The target is a DUF167 family protein from Rheinheimera, with the sequence: MLKPLPGGGFELRLYIQPGASRDQLVGLHDGAIKIAIKAPPVDGKANAYLQQLLADWFGVRKNQLQLVRGELNRQKTWHVAPPCQVPPEFSPYLEAL

The starting antibody Fv, numbered sequentially along each chain, is: VH: EVQLVESGGGLVQPGGSLRLSCAASGFSLSTSQMHWVRQAPGKGLEWVAYIRPRRSSTSYADSVKGRFTISADTSKNTAYLQMNSLRAEDTAVYYCARLPVYTPGGPNKYYWGQGTLVTVSS VL: DIQMTQSPSSLSASVGDRVTITCRASQSIKLFLAWYQQKPGKAPKLLIYSASNLYSGVPSRFSGSRSGTDFTLTISSLQPEDFATYYCQQSFILPWTFGQGTKVEIK

Co-folded model of the target and the binder:
């Protein structure tokens, strides 16, 4: 799910499927946004790859992406710092304002 | 100052091809998204395609899937619409645009180009 | 795909009138709705974004509101320069879609 944060930016609750043939926003998985990624299922590589992927999707710098929970877990919580905007692909997952 | 300038429109026969350009200035295309919207003569607005250049994320209207390809050259700050297998119903003014989405934490600027006419006729 | 249904398709009104244009989404689009004004031979201009936020430089006589999936553009006191066609547009789910337009004629 995608949640607006006080002061701007977003919280992303993700479920990560590593080792995929392509990067893809798949849909919902147990209340998290399921994302398939090409990176191998090695946590350090997966997190670094995901940071860059999210930065590109949101159109922000890498340092605007912070992993706040789930470093060693498929379920991950990221923060996207402002300035940023919702990518068109992510709008259905925005929690109620 | 933000500016979007379309070019490449013209007259083309059915089955032909045409490439439209959208030159952006005043913002970086690499950190943004671009849309193409068209308007047939005397008709309403129809969304055509979208690109987010850094991941080559694209989406197309069903009416153009398989025939049109949106792309971007971030070194030239320019988006493109390659139109193949053109049909009479593709006749329209084509606009490139930076369209509004929800943006918490600050205002965005939203812009349309002036449009370029594509006429598909024998 | 989300269908956007505008009404009316056209209207005639006098200078000074209050004008109301409605747009209904076929499903929830939350606040992801914009209103545009388009004059003949010109690109559309953004009036309202996020259902009710007035875009910079747009006169305060324009306003937008939402009730569920029903959205309203209001011109509180119609001016001669408001002769145009108005479109709503959802930006919630790709493909993004526009209403069919409302032509406002000054009479």
């Amino acid at each position: 799910m995608l949640k607006p944060l006080p002061g701007g930016g977003f919280e992303l609750r993700l479920y990560i499927q590593p080792g995929a043939s392509r990067d893809q926003l798949v849909g919902l998985h147990d209340g998290a946004i399921k994302i398939a990624i090409k990176a191998p299922p090695v946590d350090g590589k997966a997190n670094a790859y995901l940071q860059q992927l999210l930065a590109d999707w949101f159109g922000v710098r890498k340092n605007q992406l912070q992993l706040v929970r789930g470093e060693l877990n498929r379920q991950k919580t990221w923060h996207v710092a402002p300035p940023c905007q919702v990518p068109p692909e992510f709008s259905p997952y925005l929690e109620a304002l | 100052e933000v500016q979007l300038v379309e070019s490449g429109g013209g007259l083309v026969q059915p089955g032909g091809s045409l490439r439209l350009s959208c030159a952006a200035s005043g913002f970086s295309l690499s950190t943004s998204q671009m849309h193409w919207v068209r308007q047939a003569p005397g008709k309403g607005l129809e969304w055509v395609a979208y690109i987010r250049p850094r991941r080559s994320s694209t989406s197309y209207a069903d009416s153009v899937k398989g025939r049109f390809t949106i792309s971007a050259d971030t070194s030239k700050n320019t988006a493109y619409l390659q139109m193949n297998s053109l049909r009479a119903e593709d006749t329209a003014v084509y606009y490139c645009a930076r369209l509004p989405v929800y943006t918490p934490g600050g205002p965005n600027k939203y812009y349309w180009g002036q449009g370029t006419l594509v006429t598909v006729s024998s | 795909d989300i269908q956007m249904t505008q009404s009316p398709s056209s209207l005639s009104a006098s200078v000074g009138d209050r004008v109301t244009i409605t747009c209904r989404a076929s499903q929830s689009i939350k606040l992801f709705l914009a209103w545009y004004q388009q004059k003949p031979g010109k690109a559309p201009k953004l009036l309202i974004y996020s259902a009710s936020n007035l875009y910079s430089g747009v006169p305060s006589r324009f306003s937008g509101s939402r009730s569920g999936t029903d959205f309203t553009l209001t011109i509180s006191s119609l001016q001669p320069e408001d002769f145009a066609t108005y479109y709503c547009q959802q930006s919630f789910i790709l493909p993004w879609t526009f209403g069919q337009g409302t032509k406002v004629e000054i009479k």

Every structure and every effect on binding described here is a computed prediction, not a measurement.

Heavy-chain Arg54 lies against target Asp56, forms a salt bridge with it and hydrogen-bonds to the target Val60 backbone. Does predicted binding drop with Arg54→Trp?

No, it holds about steady, and the starting design remains the current lead. Tryptophan keeps only the packing against Asp56. A new salt bridge from heavy-chain Arg52 to target Glu89 may offset the lost polar contacts.

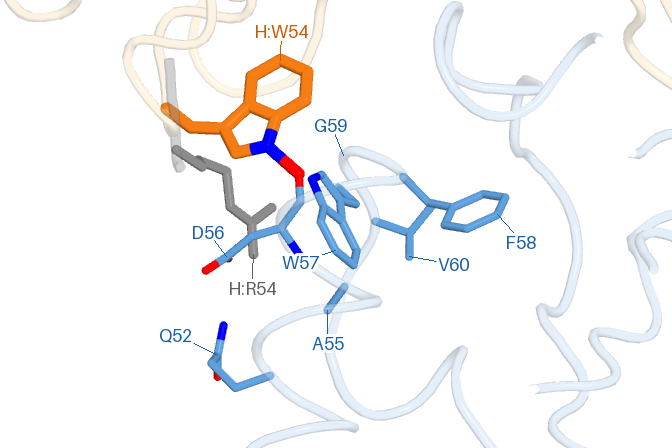
Heavy-chain Arg54→Trp near target Asp56 and Val60, with the old side chain gray, the new one orange and target residues blue. Dashes in these pictures mark polar contacts in a single prediction; the text goes by what most predictions agree on, which may be fewer bonds.

Heavy-chain Arg52 contacts target Trp57, Arg54 pairs with target Asp56, and Tyr102 nestles among target Phe10, Val86, Leu94 and Leu97. Is predicted binding lower or higher after Arg52→Trp/Arg54→Lys/Tyr102→Val?

Lower. No reliable binding arrangement emerges, so contacts cannot explain the result or single out one substitution.

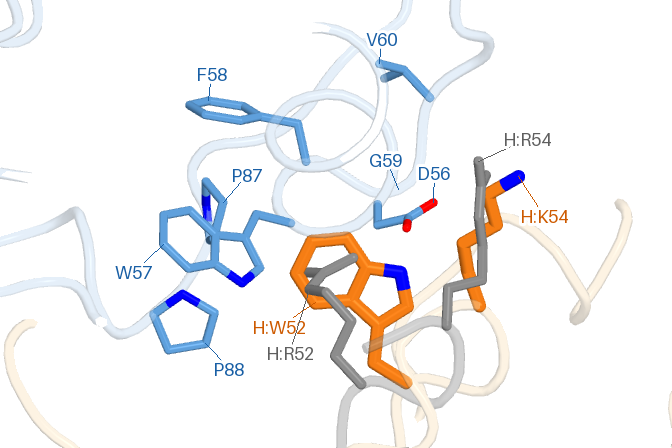
Heavy-chain Arg52→Trp/Arg54→Lys near target Asp56 and Trp57.

Heavy-chain Arg55 forms salt bridges with target Asp23 and Asp56 and leans on target Leu53. What does Arg55→Gly do to binding?

It enhances predicted binding, and this variant becomes the current lead. Glycine only grazes target Asp56 and Trp57, but heavy-chain Arg52 and Ser57 both gain polar contacts with target Glu89. Removing a long side chain may let this loop, CDR-H2, settle more favorably.

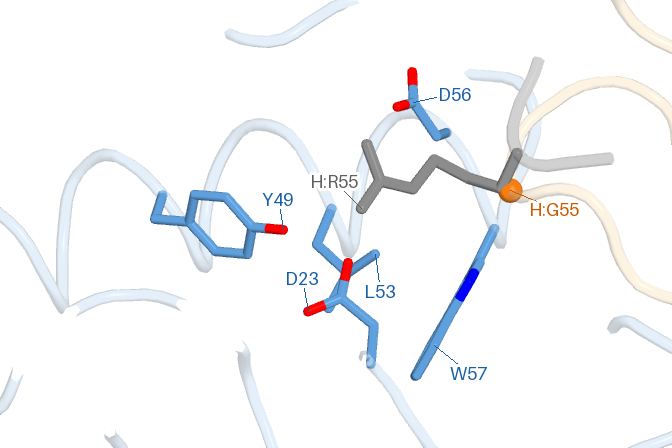
Heavy-chain Arg55→Gly near target Asp23, Leu53 and Asp56.

Heavy-chain Arg52 touches target Trp57, Arg52 and Ser57 share target Glu89, and Thr103 rests on target Gln85. True or false: Arg52→Tyr/Ser57→Asn/Thr103→Tyr makes the antibody a weaker binder?

True, it is predicted to be far weaker. The complex is too uncertain for its contacts to be read, so blaming the replacement of both Glu89 partners is only a guess.

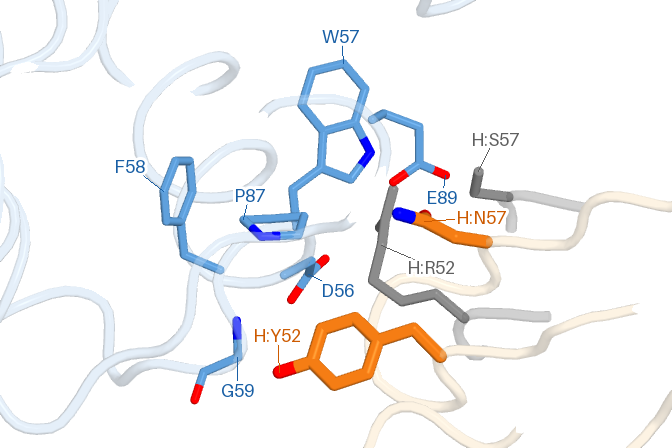
Heavy-chain Arg52→Tyr/Ser57→Asn near target Trp57 and Glu89.

Heavy-chain Ser57 hydrogen-bonds to target Glu89, and the light-chain Ser91 backbone to the target's own Ser91. How does heavy-chain Ser57→Thr/light-chain Ser91→His affect complex formation?

Complex formation is predicted to be favored, and both substitutions are kept. Each new residue merely brushes the old partner, while light-chain Phe32 gains contact with target Leu97. That hydrophobic contact may help, but the contacts offer no clear explanation.

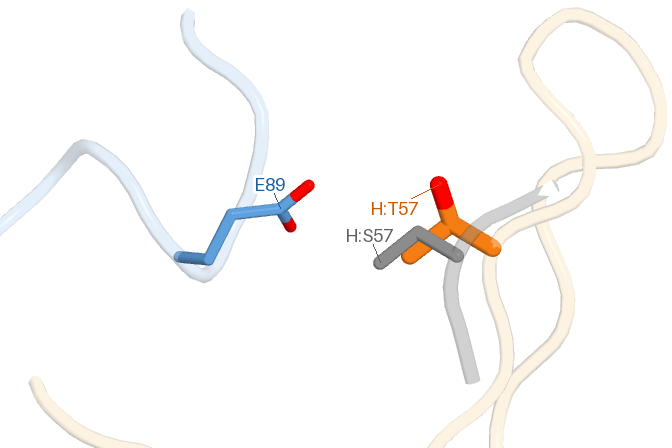
Heavy-chain Ser57→Thr beside target Glu89.

Heavy-chain Arg52 engages target Trp57 and Glu89, and light-chain Phe32 covers target Leu94 and Leu97. Would heavy-chain Arg52→Gln/light-chain Phe32→Leu be preferred over the current lead?

Yes, it is predicted to bind better and takes over. Glutamine gives up the Glu89 salt bridge but hydrogen-bonds to the backbone of target Asp56 and Trp57, and the leucine makes only faint contact. Heavy-chain Tyr50 and Thr57 now pack against Glu89, which may compensate, though neither substitution can be credited alone.

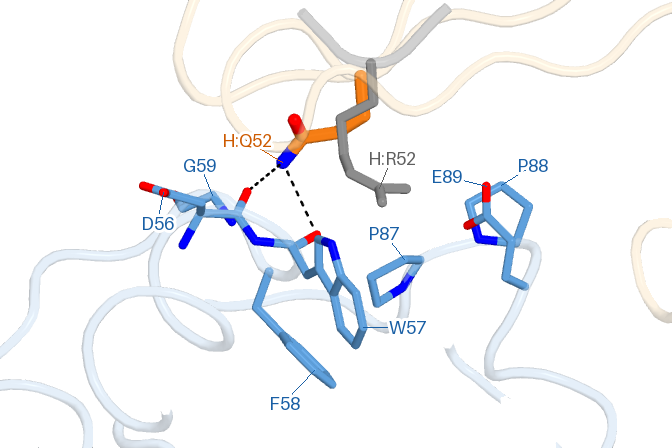
Heavy-chain Arg52→Gln near target Asp56, Trp57 and Glu89.

Heavy-chain Gln52 holds those backbone bonds, heavy-chain Val101 touches target Gln85, and light-chain Leu94 meets target Pro88 and Glu89. Does predicted binding drop with heavy-chain Gln52→Arg/Val101→Thr/light-chain Leu94→Phe?

No, it climbs, and all three are carried forward. Arg52 regains its Glu89 salt bridge, Thr101 lies against Pro88, and Phe94 keeps the leucine's partners. Heavy-chain Arg54 also reaches target Asp23 and Leu53, so the gain may reflect a reseating of the interface rather than any one residue.

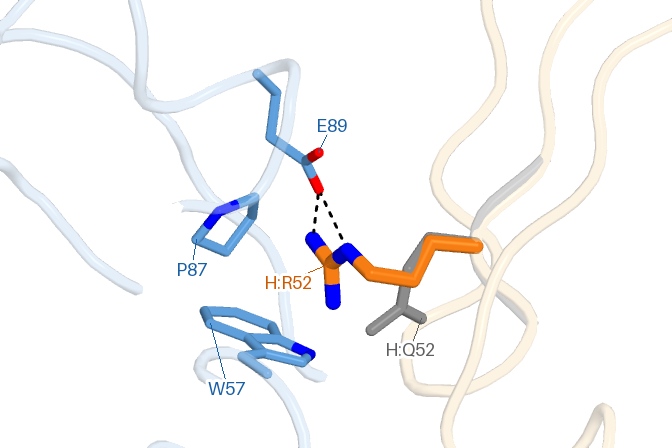
Heavy-chain Gln52→Arg near target Trp57 and Glu89, with the old binder laid onto the new pose.

Heavy-chain Thr57 sits against target Glu89. Is predicted binding lower or higher after Thr57→Arg?

Much lower. Rather than pairing with the glutamate, the new arginine lies on target Trp57. Heavy-chain Arg52 loses its salt bridge to Glu89, and heavy-chain Arg54 its bridge to target Asp23. Another long, positive side chain probably disturbs the arginines already in this loop.

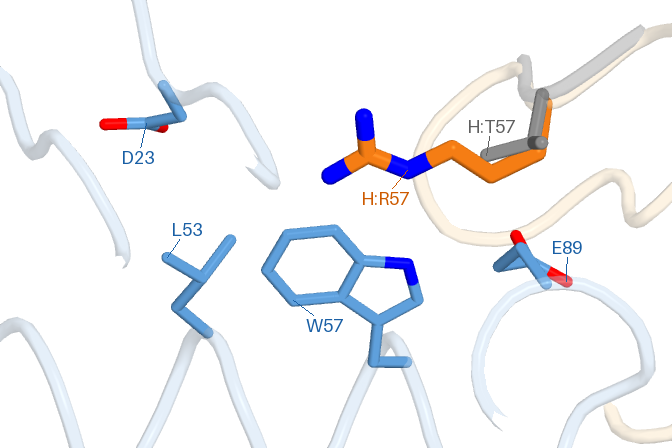
Heavy-chain Thr57→Arg near target Trp57 and Glu89, with the old binder laid onto the new pose.

Heavy-chain Thr101 and Thr103 touch target Pro88 and Gln85 respectively, while light-chain Leu32 skims target Ser91 and Leu94. What does heavy-chain Thr101→Ser/Thr103→Met/light-chain Leu32→Phe do to binding?

It severely impairs predicted binding. Ser101 hydrogen-bonds to the target Val86 backbone, Met103 stays on Gln85, and Phe32 packs more closely than the leucine. However, heavy-chain Arg98 and Pro104 lose hydrogen bonds to target Gln85 and Cys84. CDR-H3 may have shifted, but these changes hardly explain so large a fall.

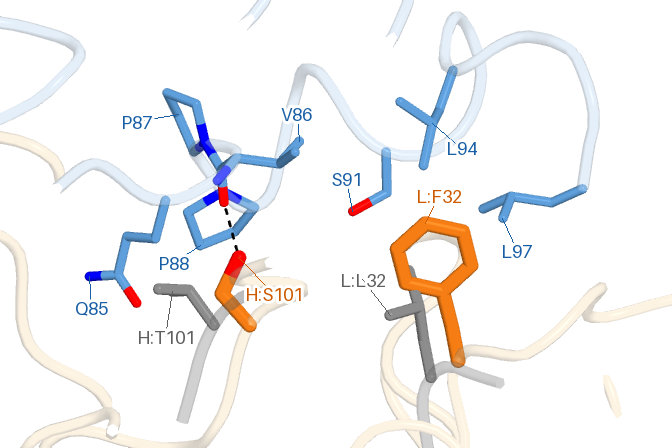
Heavy-chain Thr101→Ser/light-chain Leu32→Phe near target Val86, Pro88 and Leu94.

Heavy-chain Arg98 hydrogen-bonds to target Gln85, heavy-chain Gly105 grazes target Pro82 and Pro83, and light-chain Phe92 covers target Ser91 and Pro92. True or false: heavy-chain Arg98→Lys/Gly105→Asp/light-chain Phe92→Tyr weakens binding?

False; predicted binding barely shifts, and the current lead stays. Lys98 has no lasting target contact, Asp105 hydrogen-bonds to the backbone of target Gly9 and Cys84, and Tyr92 packs as the phenylalanine does. The new polar bonds may only repay those lost and the cost of shedding water.

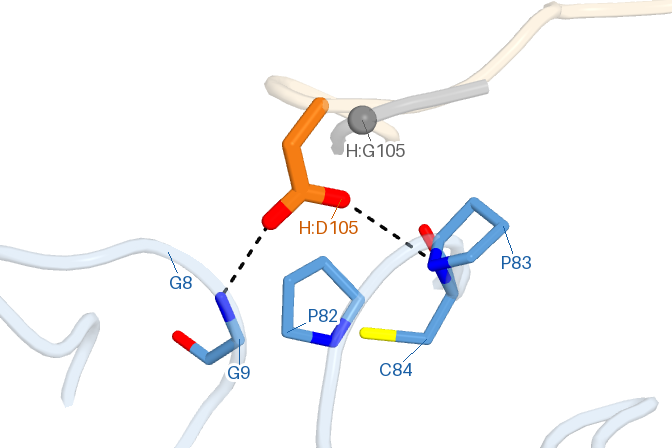
Heavy-chain Gly105→Asp near target Gly9, Pro82 and Cys84.

Heavy-chain Tyr50 and light-chain Phe94 both meet target Pro88 and Glu89, the tyrosine also hydrogen-bonding to Glu89, while heavy-chain Gly55 brushes target Arg22 and Asp23. How does heavy-chain Tyr50→Phe/Gly55→Thr/light-chain Phe94→Leu affect complex formation?

It is predicted to be favored, making this variant the current lead. Phe50 and Leu94 preserve the packing, so the tyrosine hydroxyl appears dispensable. Thr55 settles on target Trp57, and heavy-chain Arg52 and Thr101 gain hydrogen bonds to the backbone of target Trp57 and Val86. A compact side chain at position 55 may add contact without crowding, although its effect is not isolated.

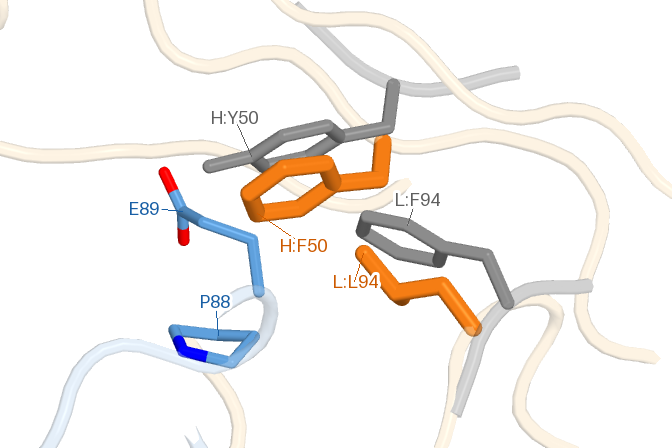
Heavy-chain Tyr50→Phe/light-chain Phe94→Leu beside target Pro88 and Glu89.

Heavy-chain Arg52 lies along target Trp57, bonds to its backbone and pairs with target Glu89. Would the Arg52→Ser variant be preferred over the current lead?

No, the current lead is predicted to bind better. Serine hydrogen-bonds to Glu89, but the salt bridge is gone, and heavy-chain Arg54 loses target Asp23 and Leu53. Serine is probably too short to reach Trp57, as both arginine and glutamine can.

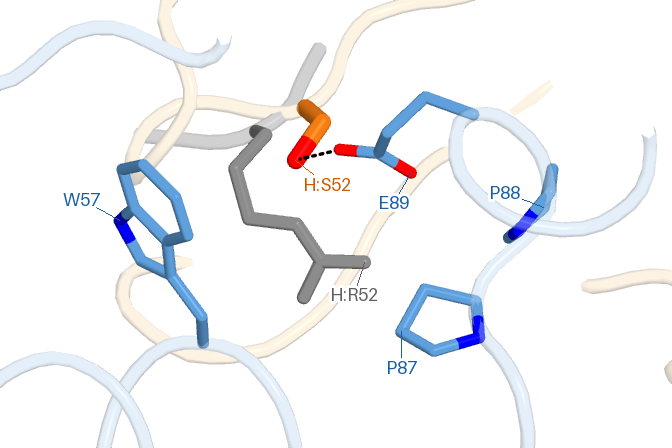
Heavy-chain Arg52→Ser near target Trp57 and Glu89.

Heavy-chain Tyr102 sits among target Pro4, Val86, Leu94 and Leu97, with a backbone hydrogen bond to Val86, and light-chain Ile93 touches target Pro92. Does predicted binding drop with heavy-chain Tyr102→Thr/light-chain Ile93→Tyr?

Yes, it drops sharply. Tyr93 still meets Pro92, but Thr102 scarcely reaches the target, and neighboring heavy-chain Thr103 and Pro104 lose contacts too. The likeliest cause is that a small polar residue cannot cover the ring's hydrophobic patch, though the light-chain change may contribute.

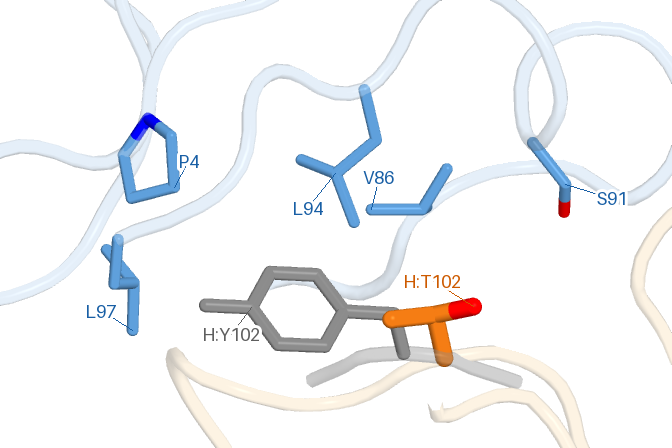
Heavy-chain Tyr102→Thr near target Pro4, Val86, Leu94 and Leu97.

Heavy-chain Arg52 spans target Trp57 and Glu89, whereas heavy-chain Asn108 only skims target Gln85. Is predicted binding lower or higher after Arg52→Tyr/Asn108→Asp?

Far lower. Tyr52 contacts Trp57 and the target Asp56 backbone but offers Glu89 no positive charge, and Asp108 remains marginal. Heavy-chain Phe50 also loses Glu89, and heavy-chain Arg54 loses target Asp23. A rigid ring may fit position 52 poorly, since every aromatic tried there fares badly, though always alongside other substitutions.

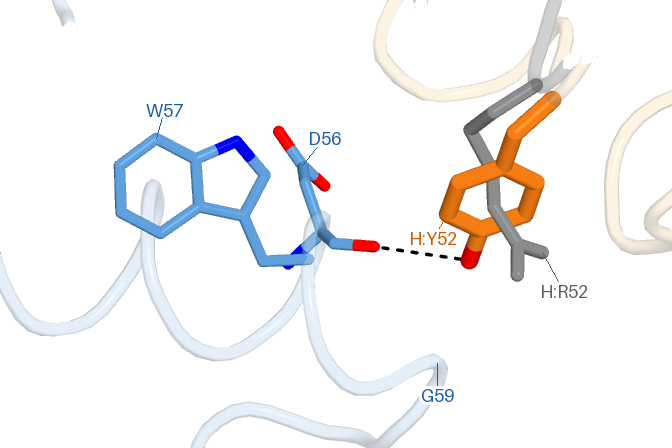
Heavy-chain Arg52→Tyr near target Asp56 and Trp57, with the old binder laid onto the new pose.

Heavy-chain Thr31 and Thr103 rest on target Asp56 and Gln85 respectively, and light-chain Ile93 on target Pro92. What does heavy-chain Thr31→Ile/Thr103→Leu/light-chain Ile93→Glu do to binding?

It impairs predicted binding. All three keep their partners and Leu103 adds target Cys84, yet heavy-chain Pro104 loses its hold on target Gly9. Extra bulk at position 103 may displace the loop, which would also fit the tyrosine and methionine variants, but none isolates that position.

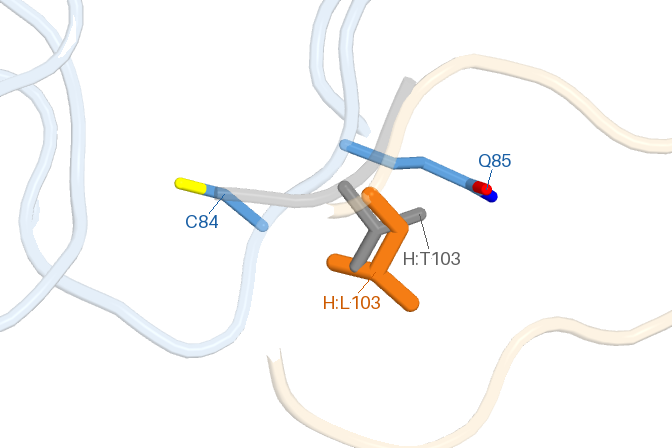
Heavy-chain Thr103→Leu beside target Cys84 and Gln85.

Light-chain Ile93 lies against target Pro92. True or false: Ile93→Met makes the antibody a weaker binder?

False; predicted binding hardly moves, and isoleucine is retained. Methionine makes the same contact, suggesting that either nonpolar side chain serves against the proline ring.

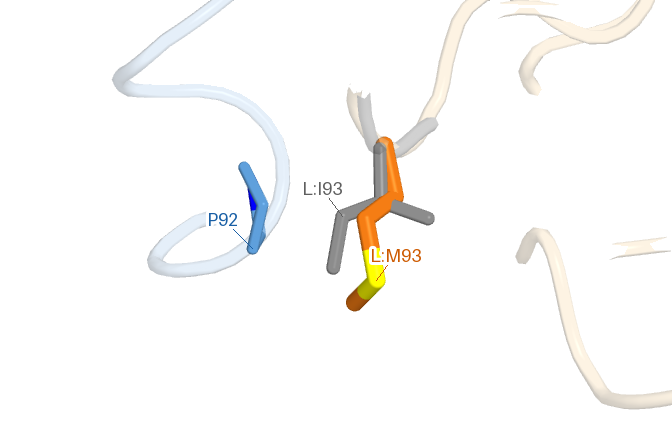
Light-chain Ile93→Met beside target Pro92.

Which design comes out best overall?

It is the one carrying heavy-chain Tyr50→Phe/Arg55→Thr/Ser57→Thr/Val101→Thr and light-chain Phe32→Leu/Ser91→His. Its interface is modelled with confidence, and it is predicted to bind far better than the starting design.

Its sequence is: VH: EVQLVESGGGLVQPGGSLRLSCAASGFSLSTSQMHWVRQAPGKGLEWVAFIRPRTSTTSYADSVKGRFTISADTSKNTAYLQMNSLRAEDTAVYYCARLPTYTPGGPNKYYWGQGTLVTVSS VL: DIQMTQSPSSLSASVGDRVTITCRASQSIKLLLAWYQQKPGKAPKLLIYSASNLYSGVPSRFSGSRSGTDFTLTISSLQPEDFATYYCQQHFILPWTFGQGTKVEIK

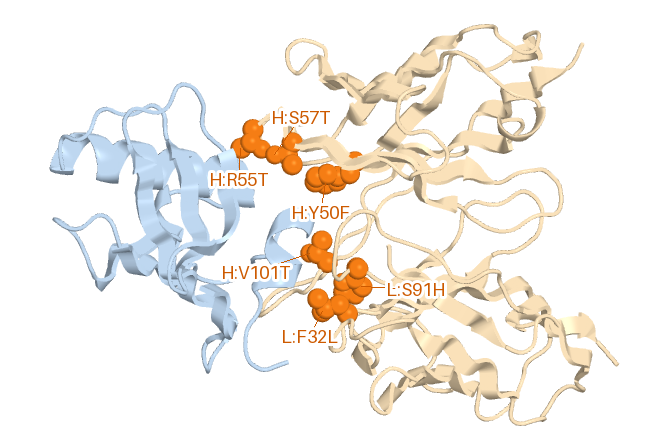
The whole final complex, with the target pale blue, the binder pale orange and side chains that differ from the start as orange spheres.

What does this target want from a binder?

The predictions favor hydrophobic cover for two neighboring surfaces. A large aromatic at heavy-chain 102 spans target Pro4, Val86, Leu94 and Leu97, while its loop hydrogen-bonds to the target backbone at Gly9, Cys84 and Val86. Heavy-chain Phe50 and light-chain Leu94 and Trp96 gather around target Pro88, and light-chain Phe92 and Ile93 extend the cover to target Pro92.

For the target's acidic residues, the placement of positive charge seems to matter more than its amount. Heavy-chain 52 suits a long polar side chain, with arginine reaching both target Trp57 and Glu89 and glutamine also workable. Heavy-chain Arg54 pairs with target Asp23 and Asp56, although tryptophan is tolerated there in the starting design. Compact, neutral residues such as threonine are favored at heavy-chain 55, 57, 101 and 103.

Single substitutions argue against arginine at heavy-chain 55 or 57 and serine at 52. Less certainly, because the evidence comes from combined changes, the predictions also disfavor aromatics at heavy-chain 52, small residues at 102 and bulky ones at 103.